The target is a phosphoribosyl-dephospho-CoA transferase from Alteribacillus, or possibly one domain of it: MEIRPHDLLAFEHMNDLLFGETPPGWVKGSVAKTPYVVVRRAPITNNCVPVGMRGTERSHRLKALLPLDKIKARYSPEYITKHRLWHEVDKKRLELPVLKGLDAMDRIFSGEGLSWGVTGSAGFELVTGIHTVSISSDLDVIVRTNHMMLETAMYLYEEFQRLPFRVDVHMEGQAGAFALNEYVQNTGKILLRTKQGPQLVFDPWKQEEKAVL

Our starting binder is a minibinder of 94 residues: SILSLFTDDELRAMLRTLSAMYNAVEAEENAKWAENKGYVARLNQALRDGDAEGAAYNRGISDRLRAIINGLVQIKRAIEIARHYVLKELRRRQ

Structure prediction before any mutation:
Amino acid sequence: MEIRPHDLLAFEHMNDLLFGETPPGWVKGSVAKTPYVVVRRAPITNNCVPVGMRGTERSHRLKALLPLDKIKARYSPEYITKHRLWHEVDKKRLELPVLKGLDAMDRIFSGEGLSWGVTGSAGFELVTGIHTVSISSDLDVIVRTNHMMLETAMYLYEEFQRLPFRVDVHMEGQAGAFALNEYVQNTGKILLRTKQGPQLVFDPWKQEEKAVL
Amino acid sequence: SILSLFTDDELRAMLRTLSAMYNAVEAEENAKWAENKGYVARLNQALRDGDAEGAAYNRGISDRLRAIINGLVQIKRAIEIARHYVLKELRRRQ
């Protein structure tokens, strides 16, 4: 089973998590309510997955480690779209723009023959059932591919601009992750997020040779 | 747009030409990456050897190759943008 950034991991107890510092008071309540964490872009070491947790406020963010043997379930962003989890959501929740728009998103990606996944607040709500999405929420999605021609990216960007909500598309290639919007709009270097940290690159699809010193 | 003045066949011929140009530029880019790999290897060896002049020489060539590569990437982007607008016009006609 491959664990990738943006996967949601279910666990059982707060004591399953390893914290680098004393967890803030909000953490206990969040674990009791929704024992889920999100995989971070960092190496798995000592059989522990680097994870993040969010509470109800923007400042509520916590880095932790989750041992592999404490994972109860794994839900990828692509699991959500493969099973169309939004079709099982209460009809009142589907009135929220980003949830209502998932059928259109599915048609757009399917029309280009692209696999995609839902992450962020929409992904969290679709997996956990906890109401996380608001009327003003952005939709965070992931596209994992070895390459995408710029004309395809431009087409997606234009289609998503017509939606009544903002779409943040995270591209995941062999060299790292980058934003679709930046790929389409930027004529210079693009911010590539790698396991070793962020880099500015001209071609986000290619891994550059670097001097060792 | 002015692309509306062309037939479907003319637009598809434009796509074929743009794709051939893209492939030629990509082949040149790949050749420059392969060339740069050699100069980075020589740079790394010079650094291990404490050869400051060899390090500066190989770094200079690598920097120039990377500048050429960045230009080729921009040419590829220009071709892709052109294909985008041709494809957009063909879609409009459906």
């Amino acid at each position: 089973m491959e664990i990738r950034p943006h996967d949601l991991l279910a666990f059982e107890h707060m004591n399953d998590l390893l914290f680098g510092e004393t967890p803030p008071g909000w953490v206990k309540g969040s674990v009791a309510k929704t024992p889920y964490v999100v995989v971070r872009r960092a190496p798995i070491t000592n059989n522990c997955v680097p994870v993040g947790m969010r509470g109800t406020e923007r400042s509520h963010r916590l880095k932790a480690l989750l041992p592999l043997d404490k994972i109860k379930a794994r839900y990828s962003p692509e699991y959500i779209t493969k099973h169309r989890l939004w079709h099982e959501v209460d009809k009142k929740r589907l009135e929220l723009p980003v949830l209502k728009g998932l059928d259109a998103m599915d048609r757009i990606f399917s029309g280009e023959g692209l696999s995609w996944g839902v992450t962020g607040s929409a992904g969290f709500e679709l997996v956990t059932g906890i109401h996380t999405v608001s009327i003003s929420s952005d939709l965070d999605v992931i596209v994992r591919t070895n390459h995408m021609m710029l004309e395809t990216a431009m087409y997606l960007y234009e289609e998503f601009q017509r939606l009544p909500f903002r779409v943040d598309v995270h591209m995941e290639g062999q060299a790292g992750a980058f934003a679709l919007n930046e790929y389409v709009q930027n004529t210079g270097k693009i911010l590539l997020r790698t396991k070793q940290g962020p880099q500015l690159v001209f071609d986000p699809w290619k891994q550059e040779e670097k001097a060792v010193l | 747009s002015i692309l509306s003045l062309f037939t479907d066949d003319e637009l598809r011929a434009m796509l074929r030409t743009l794709s051939a140009m893209y492939n030629a530029v990509e082949a040149e880019e790949n050749a420059k990456w392969a060339e740069n790999k050699g100069y980075v290897a020589r740079l790394n060896q010079a650094l291990r050897d404490g050869d400051a002049e060899g390090a500066a020489y190989n770094r200079g060539i690598s920097d120039r190759l990377r500048a050429i590569i960045n230009g080729l990437v921009q040419i590829k982007r220009a071709i892709e943008i052109a294909r985008h607008y041709v494809l957009k016009e063909l879609r409009r006609r459906q």

The site has a helical part, where the target's L150 and M154 lie among the acidic E151 and E158, and a loop running from F202 to L213. The binder's first helix mostly follows that loop, while its second reaches from the loop across the helical part. Every residue I mention with a number above 100 is the target's, and the rest are the binder's.

All the structures and binding effects here are predictions, and they may be mistaken. Each step is compared with the reference, the best design so far.

We begin on the second helix, with R to I at position 66 and R to Y at position 83. R66 forms a salt bridge with E208, and R83 forms one with E151 while packing against it. The pair is predicted to be very harmful. No reliable pose emerges, so we have no new contacts to inspect, but removing positive charges from two acidic partners is a plausible cause.

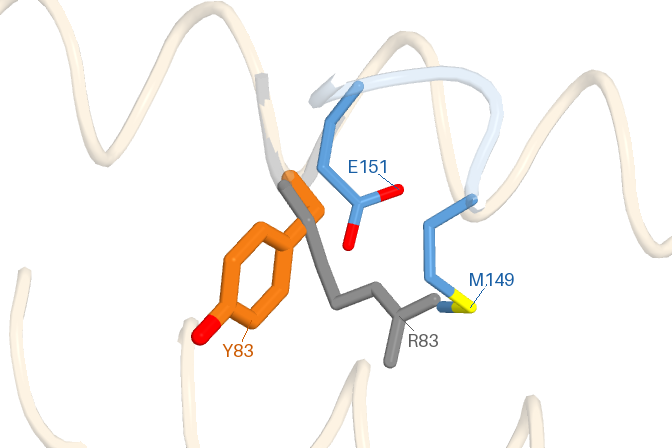
R to Y at position 83 near M149 and E151, with the old side chain in gray, the new one in orange and target residues in blue. Dashes in these pictures mark polar contacts in a single prediction; the text follows the consensus of the predictions, so the two can differ.

Step two makes R to Q at position 66 and K to E at position 88, whose original residues pair with E208 and E158, respectively. This is predicted to destabilize the complex. Q66 only grazes E209, and E88 puts a negative charge beside E158. Lost attraction and added repulsion probably both count.

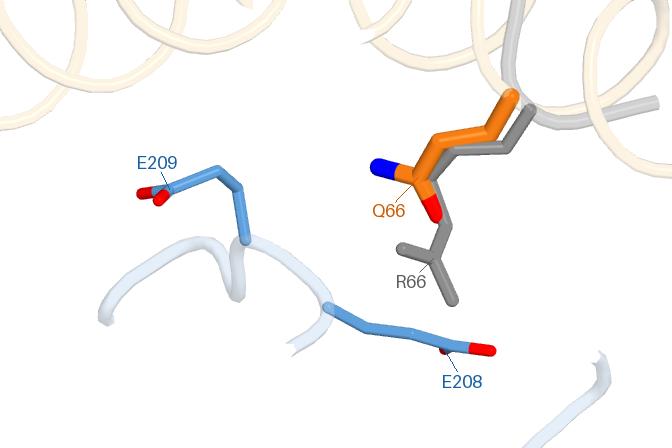
R to Q at position 66, with the target's E208 and E209.

Next come E to Q at position 80 and R to F at position 83. E80 packs on L150 and hydrogen bonds to its backbone, close to the like charge of E151, which is R83's partner. Together they are predicted to be harmful. Q80 now hydrogen bonds to E151, and R91 finds a salt bridge with E112, but F83 can only lean against E151. The missing arginine charge may outweigh those gains.

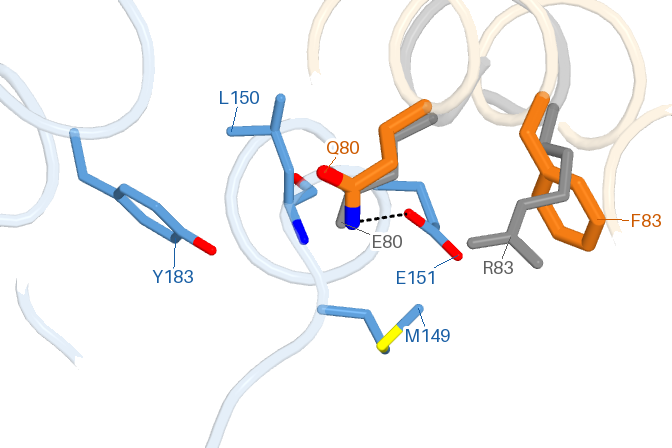
E to Q at position 80 and R to F at position 83, with the target's M149, L150, E151 and Y183.

Step four makes H to L at position 84 and K to R at position 88. H84 rests on E151 and M154 and hydrogen bonds to E158, the partner of K88. The change is predicted to be harmless, though no improvement, so the reference stands. R88 preserves the salt bridge, while L84 touches only E151. Gains elsewhere, including a bridge from E26 to K206, may offset the lost packing.

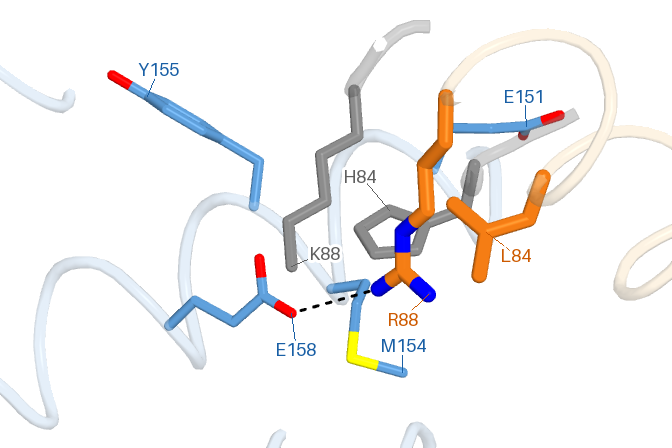
H to L at position 84 and K to R at position 88, with the target's E151, M154, Y155 and E158.

Now take E to Q at position 80 with H to F at position 84, replacing the acid beside L150 and E151 and the histidine over E151, M154 and E158. This is predicted to stabilize the complex, and it becomes the reference. Q80 trades repulsion from E151 for a hydrogen bond, and F84 spreads across E151, M154, Y155 and E158. Both the relieved charge and the broader packing could contribute.

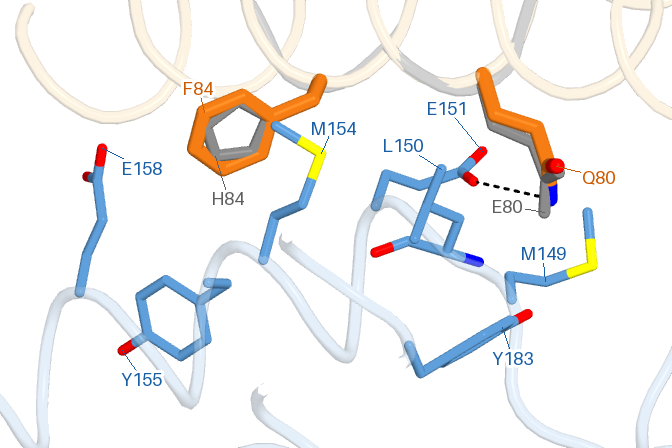
H to F at position 84 and E to Q at position 80, with target residues including L150, E151, M154, Y155 and E158.

Step six combines R to F at position 77, Q to L at position 80 and R to H at position 83. R77 lies against L150 and hydrogen bonds to the backbone of Y183, V184 and N186, while Q80 and R83 both engage E151. The trio is predicted to destabilize the complex severely. The binder cannot be placed with confidence, perhaps because phenylalanine and leucine cannot make those hydrogen bonds and histidine is mostly uncharged.

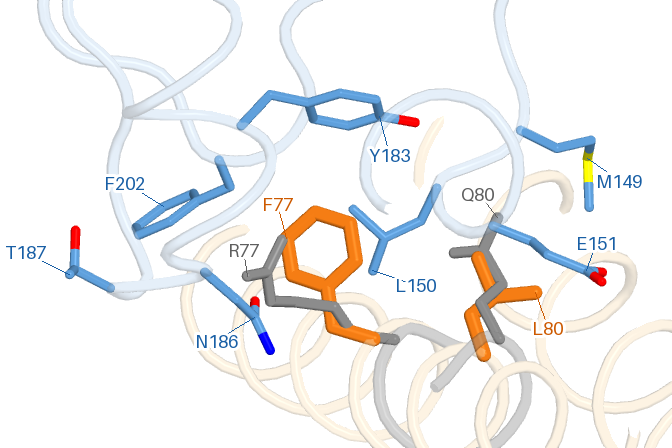
R to F at position 77 and Q to L at position 80, with target residues including L150, E151, Y183 and N186.

Then we have W to R at position 33, on the first helix, and V to I at position 86, on the second. W33 packs against E208, and V86 has no lasting contact with the target. The pair is predicted to be helpful, and both substitutions enter the reference. R33 lies against K206 despite their like charges, and I86 stays clear of the target. Elsewhere, L43 meets A211, V73 meets D203 and Q74 meets F202. A closer fit along the loop may explain the gain, though neither substitution is tested alone.

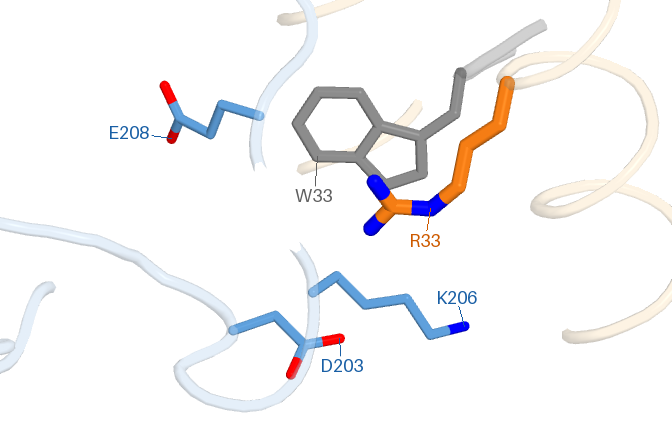
W to R at position 33, with the target's D203, K206 and E208.

Step eight makes Y to F at position 22, which rests on M149, and F to M at position 84, which covers the patch around M154 and Y155. These are predicted to be very harmful. With no trustworthy pose, we cannot tell whether the lost hydroxyl or the lost ring matters more.

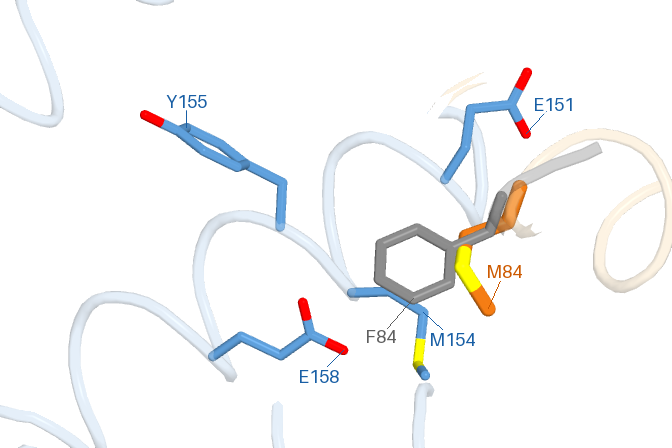
F to M at position 84, with the target's E151, M154, Y155 and E158.

We move to N to G at position 70 and F to Y at position 84. N70 packs on F202, and F84 covers that same helical patch. This combination is predicted to be harmless, without displacing the reference. Y84 keeps the ring's packing and adds a hydrogen bond to E158, while G70 scarcely reaches F202 and Q74 loses touch with it. The gain and the losses may cancel.

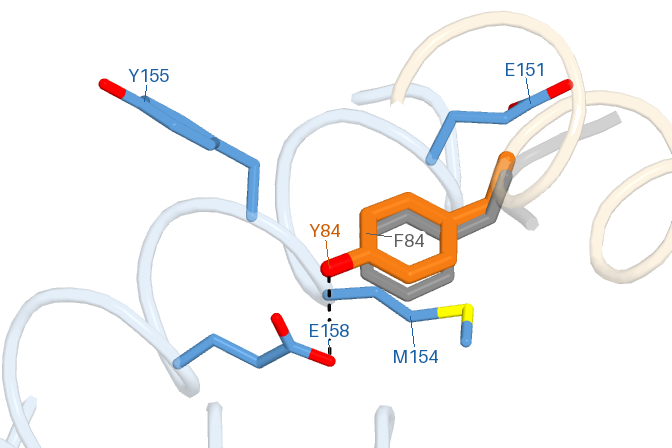
F to Y at position 84, with the target's E151, M154, Y155 and E158.

Step ten brings R to A at position 66, R to K at position 77 and K to E at position 88. In this reference R66 only brushes E208 and E209, R77 holds the backbone of Y183, V184 and N186, and K88 pairs with E158. The set is predicted to be harmful. A66 loses contact, and E88 again faces a like charge. K77 still packs on L150, but its hydrogen bonding shrinks to N186. Lysine seems unable to span the backbone as arginine's broad tip does, although any of the three could be costly.

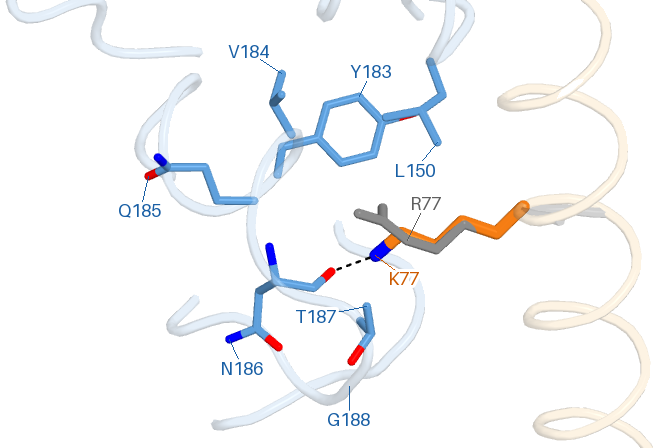
R to K at position 77, with the target's L150 and the stretch from Y183 to G188.

Consider now R to K at position 59 and I to T at position 81. R59 makes no consistent target contact, while I81 packs against M154. The result is predicted to be strongly destabilizing. The binder adopts a different pose, where K59 forms a salt bridge with E182, hydrogen bonds to the backbone of K189, and packs on I190 and L200. T81 has no steady contact. A smaller, more polar residue opposite M154 may have loosened the original arrangement.

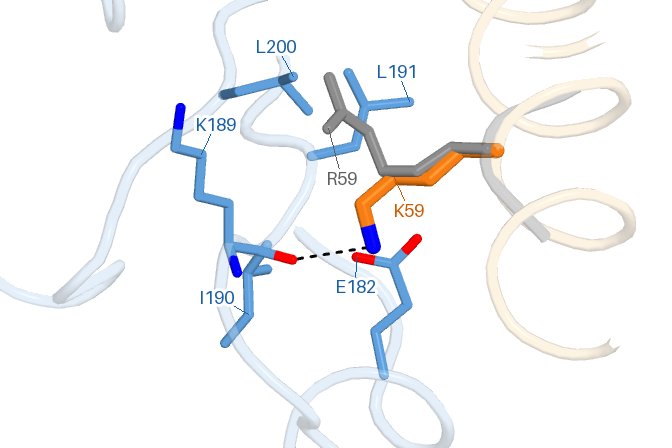
R to K at position 59, with the reference overlaid on this step's pose, near the target's E182, K189, I190, L191 and L200.

Step twelve is R to N at position 33 and Q to H at position 80. R33 lies against K206, and Q80 packs on L150 and E151, hydrogen bonding to the latter. The pair is predicted to be very harmful. H80 keeps those contacts, but N33 falls out of contact and Y22 leaves M149. That points toward the first helix, though the contacts hardly explain so large a loss.

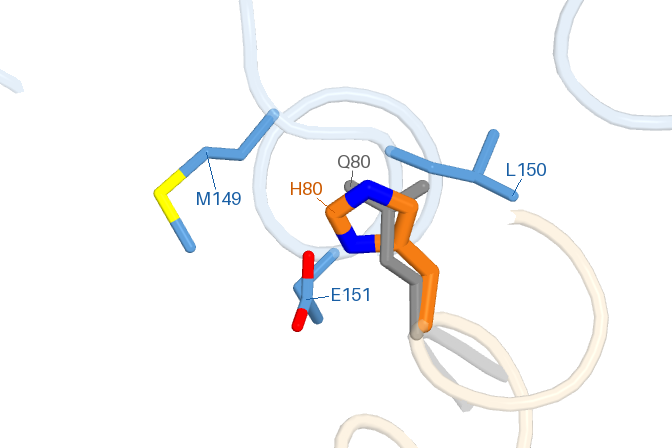
Q to H at position 80, with the target's M149, L150 and E151.

Next are R to E at position 33, N to G at position 70 and Q to R at position 80, where the old residues touch K206, F202, and L150 with E151, respectively. Together they are predicted to destabilize the complex greatly. R80 gains a salt bridge with E151 and packs on M149, but E33 finds no steady partner, G70 only skims F202, and Y22 and Q74 lose packing. One new salt bridge apparently cannot make up for those losses.

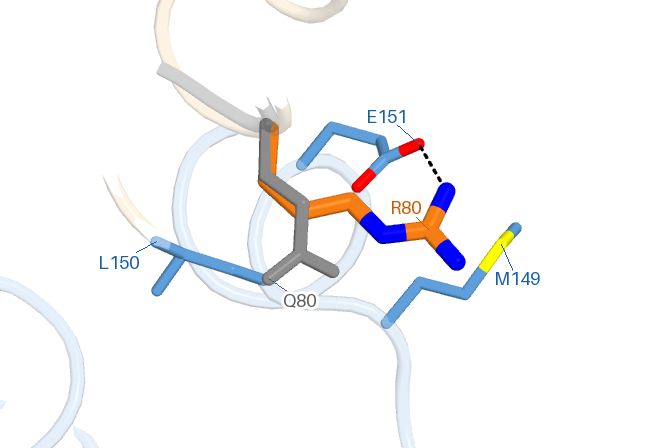
Q to R at position 80, with the target's M149, L150 and E151.

Step fourteen makes E to K at position 29 and R to W at position 33. E29 sits near the like charge of D203, and R33 rests on K206. This is predicted to be very harmful. K29 pairs with D203 but is also near the positive K206. W33 packs on K206 and E208, while V73 and Q74 lose the loop contacts that arrived with R33. With opposite charges so close together on the target, a charge reversal may simply exchange one repulsion for another.

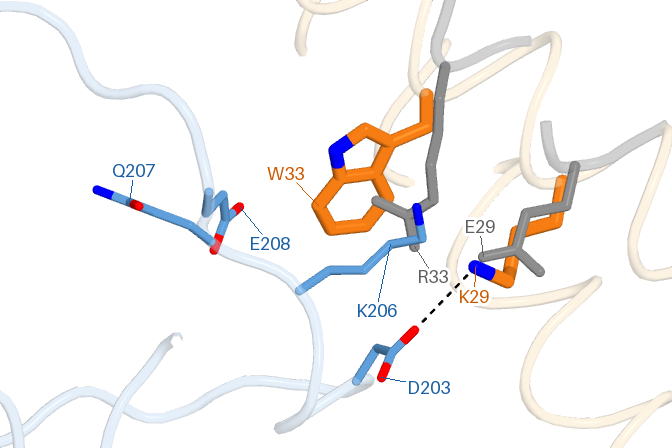
R to W at position 33 and E to K at position 29, with the target's D203, K206, Q207 and E208.

Now we try Q to H at position 74 and F to L at position 84. Q74 hydrogen bonds to the backbone of T187 and touches F202, and F84 spans E151, M154, Y155 and E158. The pair is predicted to destabilize the complex badly, even though new salt bridges form along the loop. H74 loses the backbone bond, and L84 packs on L150, E151 and M154 without reaching Y155 or E158. Q80 also lets go of E151, and I81 of M154. Since leucine was tolerated at 84 in an earlier background, the damage may come from position 74 or from the combination.

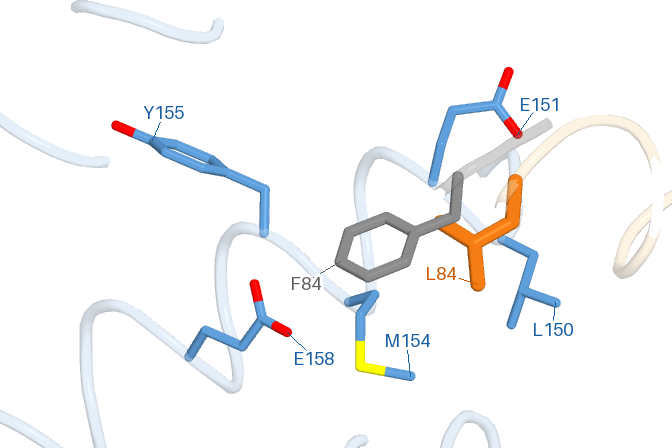
F to L at position 84, with the target's L150, E151, M154, Y155 and E158.

Step sixteen makes E to D at position 29, R to Q at position 48 and L to K at position 87. E29 is near D203, and neither R48 nor L87 steadily touches the target in this reference. The three are predicted to be helpful, and all are kept. D29 remains near D203 but now bridges to K206, as does E26. K87 pairs with E151, and Q48 stays out of contact. Q80 shifts its hydrogen bond from E151 to the backbone of L150, and I81 gains packing on L150. Better charge matching on both helices is the likely explanation.

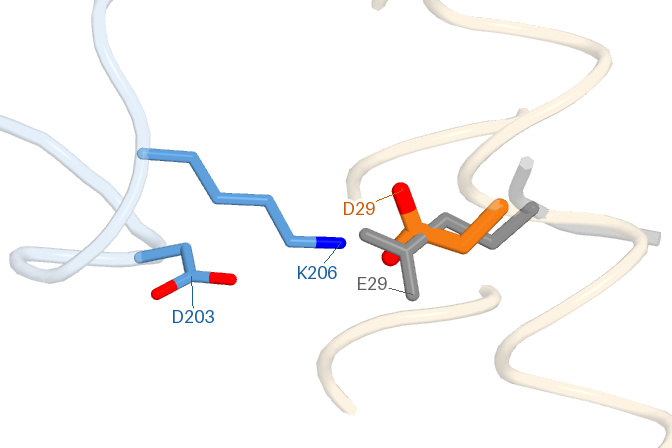
E to D at position 29, with the target's D203 and K206.

That gives the best design overall, with a confidently modelled interface and a large predicted improvement over the start. It carries D29, R33, Q48, Q80, F84, I86 and K87.

Here is its sequence: SILSLFTDDELRAMLRTLSAMYNAVEAEDNAKRAENKGYVARLNQALQDGDAEGAAYNRGISDRLRAIINGLVQIKRAIQIARFYIKKELRRRQ

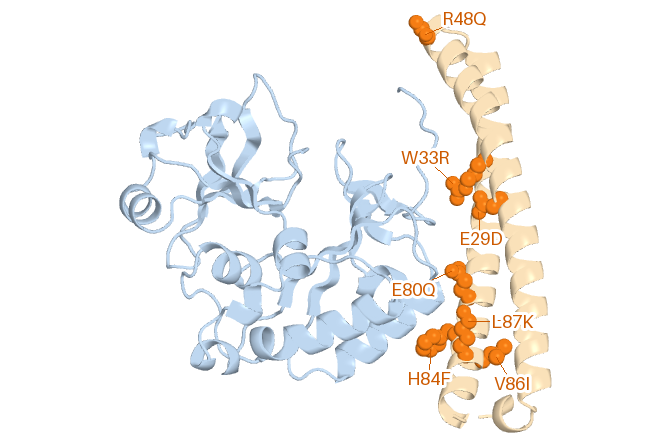
The whole final complex, with the target in pale blue, the binder in pale orange and the side chains that differ from the start as orange spheres.

So what does this target want? Remembering that the substitutions always came in groups, the predictions favor positive residues at binder positions 83, 87 and 88, facing E151 and E158. Beside them, they favor glutamine at 80, hydrophobic isoleucine at 81, and phenylalanine or perhaps tyrosine at 84 to cover M154 and Y155. R77 and Q74 supply hydrogen bonds to the target's backbone between Y183 and T187. Along the loop, the favored arrangement has acids at 26 and 29 for K206, arginine at 33, which pairs with D203 in the final model, and arginine at 66 near E208 and E209.

The predictions argue against an acid at 88, a small polar residue at 81, and giving up the arginines at 33, 66, 77 and 83. They also warn against trading established packing or backbone hydrogen bonds for a new salt bridge.